# Mutating a nanobody against a Shewanella tetratricopeptide repeat protein

The target sequence, from a Shewanella tetratricopeptide repeat protein: MNMIKSFVNTAHLYRLGHEAEASVALRQCIDEMEKNYPEVIKRPTFGQIISPMLQAQERQDWLALADYLEYELPQLF

The starting nanobody, numbered sequentially along the chain: QLQLVESGGGLVQAGGSMRLSCAASRNIVLSGMGWHRQAPGKQRELVAKIISGGTNYADSVKGRFTISRDNTKNTVYLQMNSLKVEDTAVYYCAAIELGSGEQYWGQGTQVTVSS

Backbone model:
């Protein structure tokens, strides 16, 4: 529950153009997942979502990154 | 922050093999990991990268080099086969994390291929 709200809040920050704030929030989401949800991050389906998110970040496609956070990543929780 | 330490470099004869290792100070499952190299007088270039869902290689090393990782040891490897003198360079481990604007780098390890 808390993870999904955190993903969605982070996605909204990206859509608002607050990329620096959004990136800090995303880092916090990732840290929380590593700490409290190790079983989720080991799933192949999780990796399949993370790979395109990293690619979106590299090309600075913030709206694509927001879509993954809001619509794809929550499906695993 | 994430610290990366390379090892395994050294002198090797052309046609030989060598394996580089990169130990990370924390979990790398969620990270994009890669190897870059810098030959004398040249710019640093991507050699190989590995993300949870796949691998990618520079054309010059395709079929000869293999990147892999062991998540239980937080370690990434670069297996280098059929080495050429042109592969001589300092090899750097690199990492990119989601939510970070920074790419993390190791100190580099020298690989020297002699004929």
């Amino acid at each position: 529950m808390n993870m999904i709200k955190s993903f969605v809040n982070t996605a909204h920050l990206y859509r608002l153009g607050h990329e620096a704030e959004a990136s800090v929030a995303l880092r916090q989401c990732i840290d929380e997942m590593e700490k409290n949800y190790p079983e989720v991050i080991k799933r192949p389906t999780f990796g399949q979502i993370i790979s395109p998110m990293l690619q979106a970040q590299e090309r600075q496609d913030w709206l694509a990154l927001a879509d993954y956070l809001e619509y794809e990543l929550p499906q695993l929780f | 922050q994430l610290q990366l330490v390379e090892s395994g470099g050294g002198l090797v004869q052309a046609g030989g093999s060598m394996r580089l290792s990169c130990a990370a100070s924390r979990n790398i499952v969620l990270s994009g990991m890669g190897w870059h190299r810098q030959a004398p007088g040249k710019q640093r270039e991507l050699v190989a990268k590995i993300i949870s869902g796949g691998t990618n290689y520079a054309d010059s090393v395709k079929g000869r080099f293999t990147i892999s990782r062991d998540n239980t040891k937080n370690t990434v490897y670069l297996q280098m086969n059929s080495l050429k003198v042109e592969d001589t360079a300092v090899y750097y481990c690199a990492a990119i994390e989601l939510g970070s604007g920074e790419q993390y780098w190791g100190q580099g390890t020298q690989v020297t291929v002699s004929s």

All structures and binding effects described here are computed and, however reasonable they look, have not been measured.

1. Ile96→Thr, in CDR3, ranks about level with the starting design. Both side chains only graze the target's Leu54 and Gln57, so a smaller, more polar residue probably has little packing to lose. The binder's Gly99 gains a backbone hydrogen bond to target Ser23 without evident benefit, and Ile96 stays.

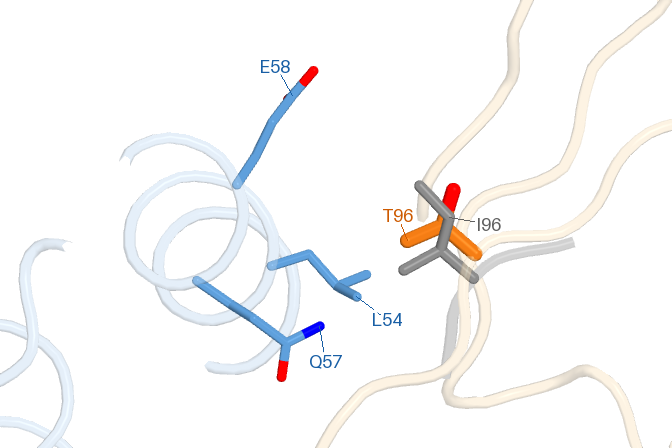
Ile96→Thr beside target Leu54, Gln57 and Glu58, with the old side chain gray, the new one orange and target residues blue. Each close-up shows one of several predicted models, with close polar atoms joined by dashes; a bond that most other predictions lack is treated as absent in the text.

2. Leu98→Phe, also in CDR3, underperforms the starting design in silico. Leucine nestles among the target's helical residues Leu26, Ile30, Ile50, Met53 and Leu54, with a backbone hydrogen bond to Arg27. The mutant cannot be placed reliably, but a rigid ring may be the wrong shape for this hydrophobic pocket.

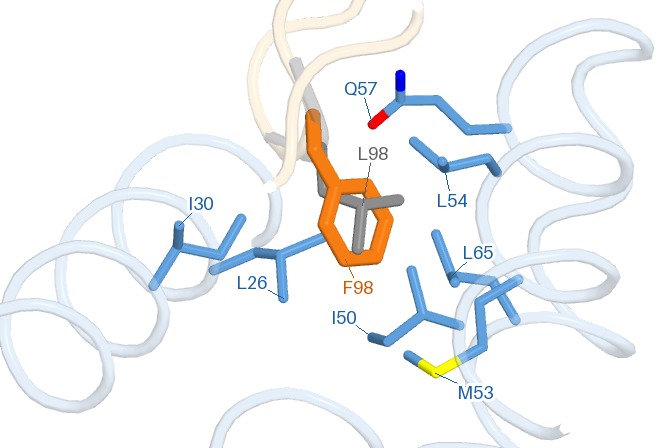
Leu98→Phe among target Leu26, Ile30, Ile50, Met53 and Leu54.

3. With Leu98→Thr, computed binding goes down from the start. No dependable binding geometry emerges. Threonine is shorter than leucine and carries a hydroxyl, so it plausibly underfills the pocket while bringing a polar group into nonpolar surroundings.

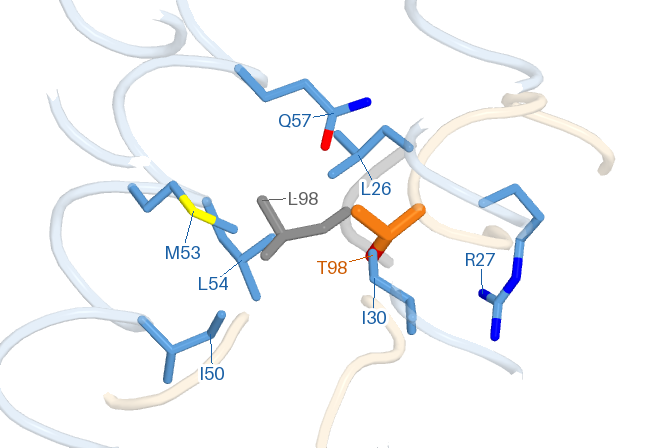
Leu98→Thr with target Leu26, Ile30, Ile50 and Leu54.

4. Leu98→Tyr ranks lower than the starting design. Its placement on the target is uncertain, leaving no new contacts to inspect. Tyrosine combines aromatic bulk with a hydroxyl that needs a partner, and either could be awkward where leucine fits.

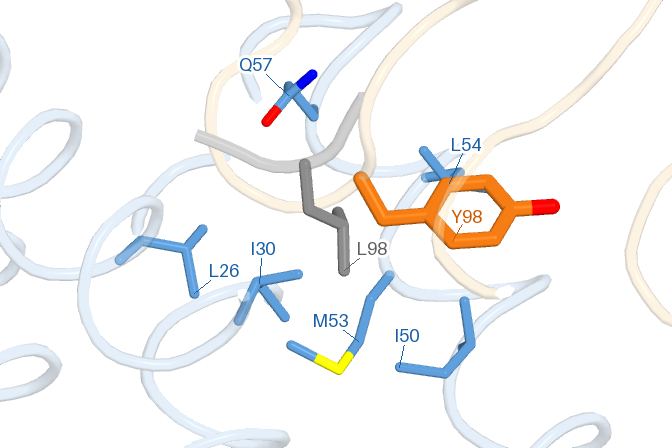
Leu98→Tyr laid onto the earlier design's pose, with target Leu26, Ile30, Met53 and Leu54.

5. Leu98→Glu scores far below the starting design. Again the complex is too uncertain to read, but the likely cost is stripping water from a negative charge to bury it among hydrophobic side chains. Leu98 is retained.

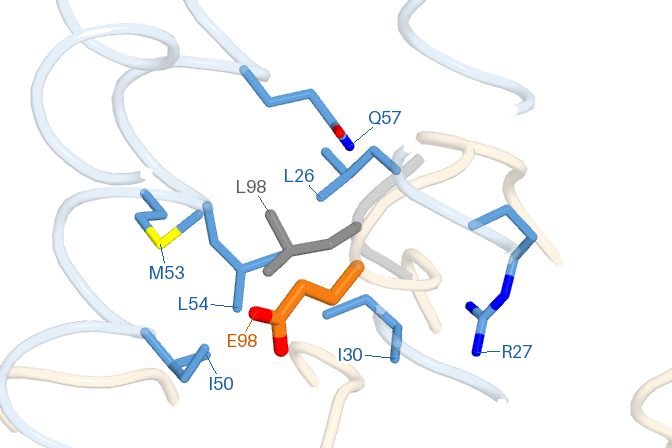
Leu98→Glu laid onto the earlier design's pose, with target Leu26, Arg27, Ile30 and Ile50.

6. Val29→Ser, in CDR1, leaves computed binding essentially unchanged. Valine brushes the target's Ile41, and serine makes similarly faint contact with Glu34 and Ile41. The position appears peripheral in this design, and the mutation is not kept.

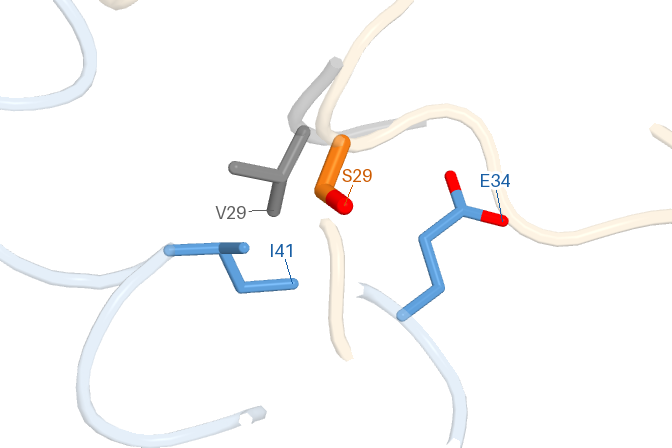
Val29→Ser near target Glu34 and Ile41.

7. Leu30→Phe, in CDR1, outperforms the start by a wide margin in silico. Leucine lies against the target's Ile30, Glu34, Ile41, Phe46 and Ile50; phenylalanine keeps these neighbours and also reaches Met33. Elsewhere, binder Val29 settles against target Phe46, while binder Leu98 loses its backbone hydrogen bond to Arg27. The larger ring probably fills this mostly hydrophobic patch more completely. This mutant becomes the best design so far.

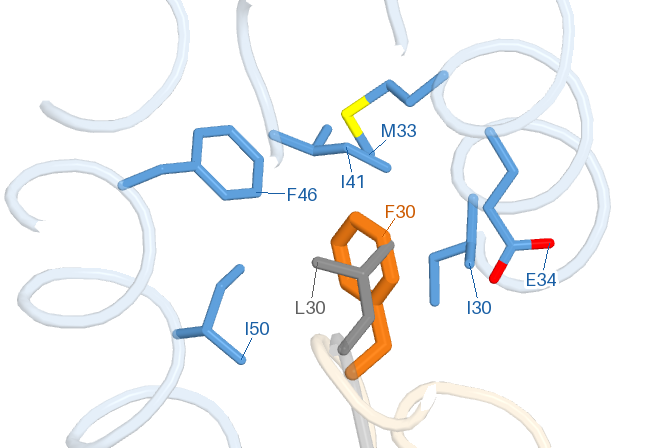
Leu30→Phe among target Ile30, Met33, Glu34, Ile41, Phe46 and Ile50.

8. Arg26→His, in CDR1, scores about the same as the Phe30 design. The binder's arginine sits near the target's Arg27, another positive charge, whereas histidine makes no lasting contact. Removing that apparent repulsion brings no clear benefit, perhaps because water already screens it. Arg26 stays.

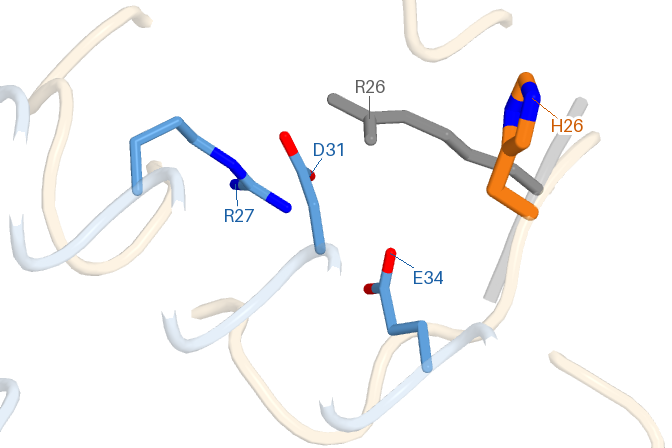
Arg26→His near target Arg27, Asp31 and Glu34.

9. With Ser52→Gly, in CDR2, the modelled interface improves. Serine rests against the target's Gly47, while glycine only skims Ser51, Leu54 and Gln55. Its own contacts hardly explain the gain, but losing the side chain may let the loop sit more comfortably along the helix. Gly52 joins Phe30 in the best design so far.

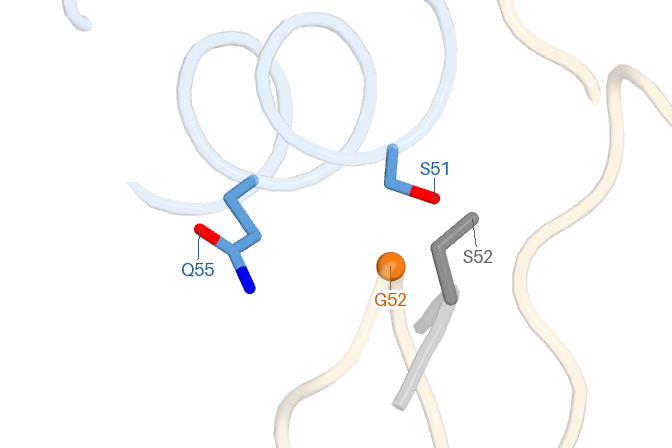
Ser52→Gly near target Ser51 and Gln55, with the old binder laid onto the new pose.

10. Ile51→Arg, next door in CDR2, ranks alongside the best design so far. Isoleucine contacts the target's Leu54, Gln55 and Glu58, with a backbone hydrogen bond to Gln55. Arginine still leans on Leu54 and Gln55 and makes a backbone hydrogen bond to target Ser51 instead. Its aliphatic stem may stand in for isoleucine, which is retained.

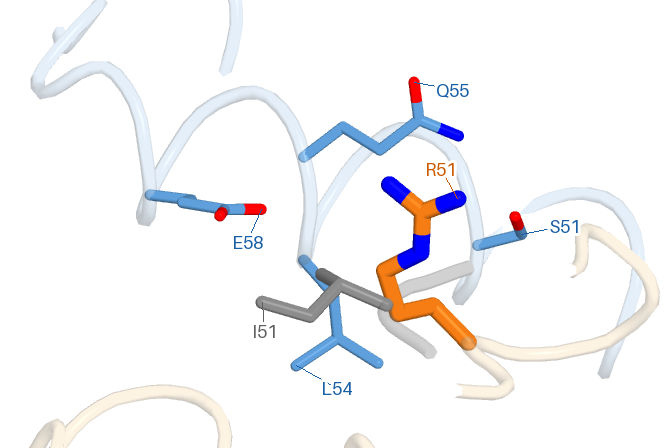
Ile51→Arg beside target Ser51, Leu54, Gln55 and Glu58.

11. After Gly99→Leu, in CDR3, computed binding goes down sharply. Glycine forms backbone hydrogen bonds to the target's Ser23 and Gln57, and the mutant has no trustworthy pose. A bulky side chain probably blocks this close approach or disfavors the loop shape it requires. Gly99 stays.

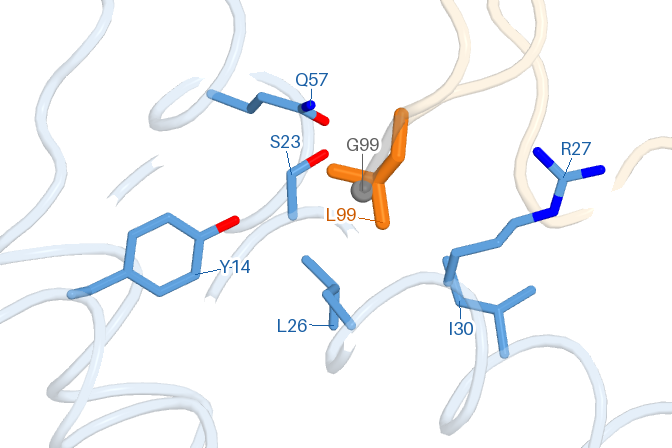
Gly99→Leu with target Tyr14, Ser23, Leu26, Arg27 and Gln57.

12. Ile51→Thr makes no appreciable difference in silico. Threonine hydrogen-bonds to the target's Ser51 and sits against Ser51 and Leu54, giving up isoleucine's contacts with Gln55 and Glu58. The salt bridge from binder Lys49 to target Glu58 also disappears. The new polar contact may offset these losses, but the mutation is not carried forward.

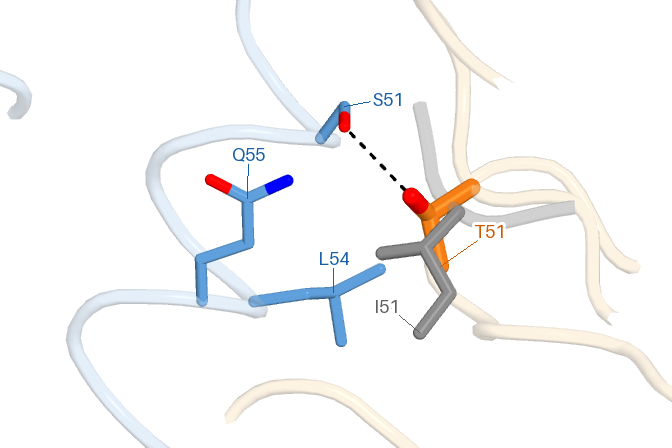
Ile51→Thr near target Ser51, Leu54 and Gln55, with the old binder laid onto the new pose.

13. Ser31→Gly, in CDR1, ranks far lower than the best design so far. Either residue makes only glancing contact with target Leu54, so local contacts do not explain the drop. Elsewhere, binder Lys49 loses its salt bridge to Glu58 and Gly99 its backbone hydrogen bond to Ser23, while Ser100 gains one to Gln57. Serine may help hold the binder's loops in shape, and it is kept.

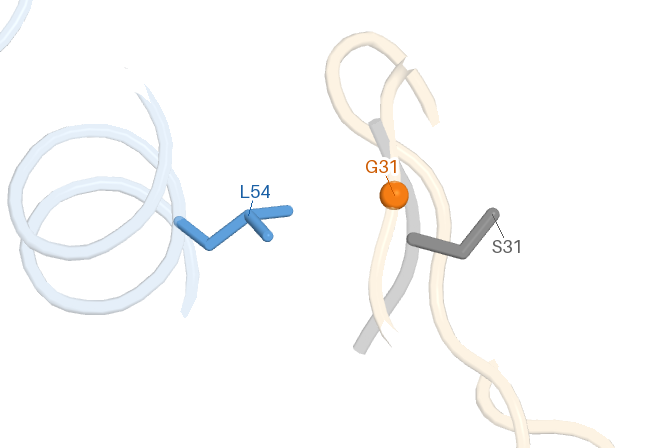
Ser31→Gly beside target Leu54.

14. Glu97→Ser, in CDR3, scores above the best design so far. Serine preserves the backbone hydrogen bond to target Gln57 but gives up a salt bridge with Arg27. Binder Arg26 no longer lies near that target arginine, and binder Val29 stops packing against Phe46. The cause is unclear, though an exposed salt bridge may barely repay the cost of desolvating its partners. Ser97 is carried forward with Phe30 and Gly52.

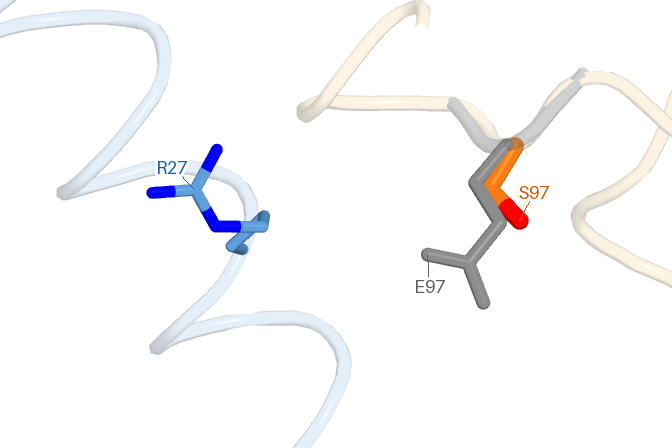
Glu97→Ser beside target Arg27.

15. Gly52→Ser, restoring the original CDR2 residue, underperforms the best design so far in silico. Serine hydrogen-bonds to the backbone of target Gly47, and binder Ser100 gains a backbone bond to Gln57. However, binder Ile51 loses its packing against Gln55 and Glu58, and binder Asn27 its hydrogen bond to Glu34. Gly52 stays, apparently because it helps its neighbours fit.

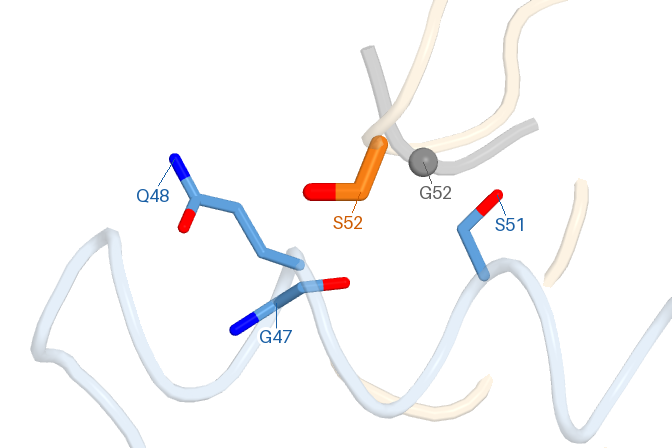
Gly52→Ser near target Gly47, Gln48 and Ser51, with the old binder laid onto the new pose.

16. With Ser100→Met, in CDR3, the modelled interface deteriorates. Serine scarcely reaches the target's Ser23 and Arg27. Methionine lies along Arg27 and makes a backbone hydrogen bond to Gln57, while binder Gly99 adds one to Arg27. Yet binder Leu98 loses packing against target Leu26, as does Ile51 against Gln55 and Glu58. The added contacts seem to cost more valuable ones, so Ser100 remains.

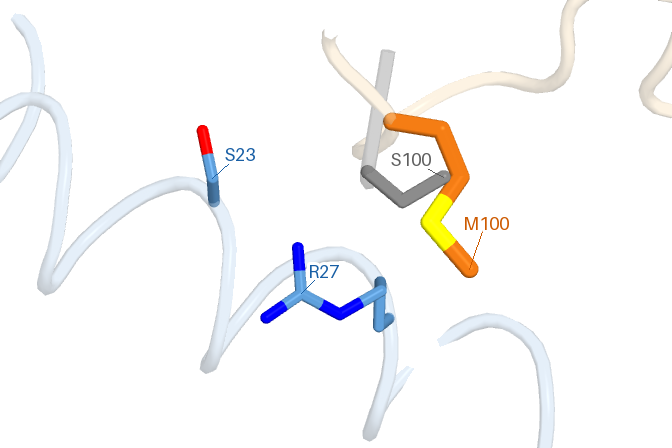
Ser100→Met beside target Ser23 and Arg27.

17. Leu98→Tyr, now made alongside Phe30, Gly52 and Ser97, scores far below the best design so far. Leucine contacts the target's Leu26, Ile30, Ile50, Met53, Leu54 and Gln57; tyrosine keeps only Leu54. The binder also loses hydrogen bonds from Asn27 to Glu34 and from Ser97 to Gln57, plus Ile51's packing against Leu54, although Val29 regains Phe46. The ring seems unable to fit the pocket, and leucine stays.

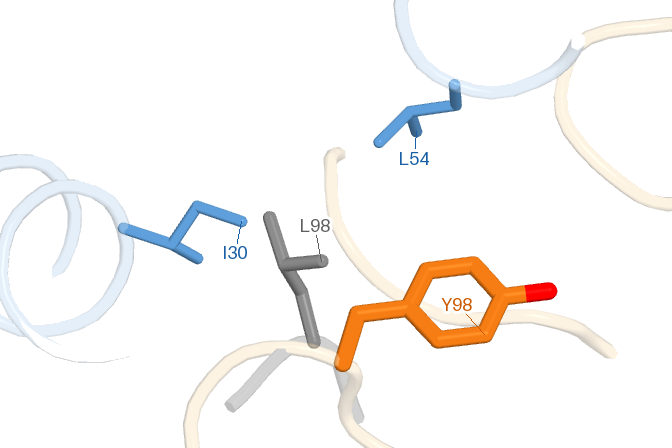
Leu98→Tyr near target Ile30 and Leu54, with the old binder laid onto the new pose.

18. Arg26→Tyr, in CDR1, roughly ties with the best design so far. Here arginine forms a salt bridge with target Glu34, whereas tyrosine finds no stable partner. Hydrogen bonds from binder Asn27 to Glu34 and from the Gly99 backbone to Ser23 also vanish. These polar contacts apparently add little on balance, and the mutation is not adopted.

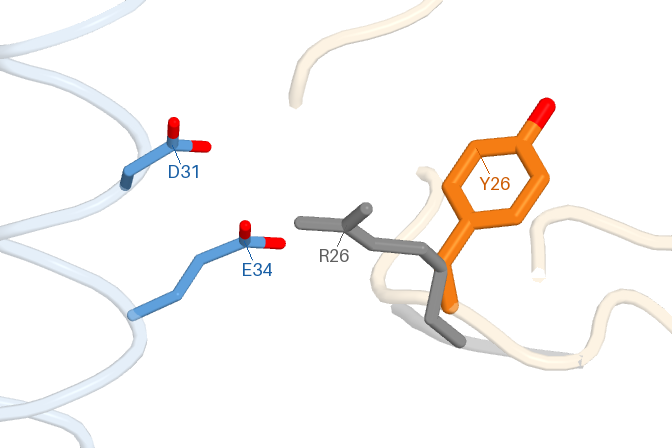
Arg26→Tyr near target Asp31 and Glu34.

The best design overall carries Leu30→Phe/Ser52→Gly/Glu97→Ser, ranks far higher than the start and has a confidently predicted interface: QLQLVESGGGLVQAGGSMRLSCAASRNIVFSGMGWHRQAPGKQRELVAKIIGGGTNYADSVKGRFTISRDNTKNTVYLQMNSLKVEDTAVYYCAAISLGSGEQYWGQGTQVTVSS

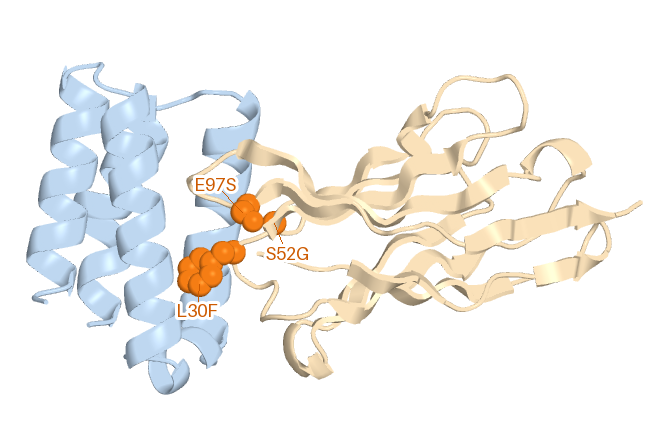
The final complex, with the target pale blue, the binder pale orange and side chains that differ from the start as orange spheres.

For this target, the predictions favor hydrophobic anchors matched in shape to their sites. Binder position 30 prefers phenylalanine to leucine against the target's Ile30, Met33, Ile41, Phe46 and Ile50. Position 98 prefers leucine in the pocket formed by Leu26, Ile30, Ile50, Met53 and Leu54, where the aromatic, small polar and acidic replacements all rank lower.

Around these anchors, the predictions favor small binder residues: glycine at 52, serine at 31 and 100, and Ser97 and Gly99, whose backbones hydrogen-bond to target Gln57. The binder's Lys49 and Ile51 extend the interface to target Glu58, though position 51 also accepts arginine or threonine. Positions 26, 29 and 96 tolerate the mutations tried.

The changes to avoid are replacing Leu98, adding bulk at 99 or 100, and putting glycine at 31. An extra hydrogen bond or salt bridge does not by itself raise predicted affinity, especially when it comes with a loss of packing elsewhere.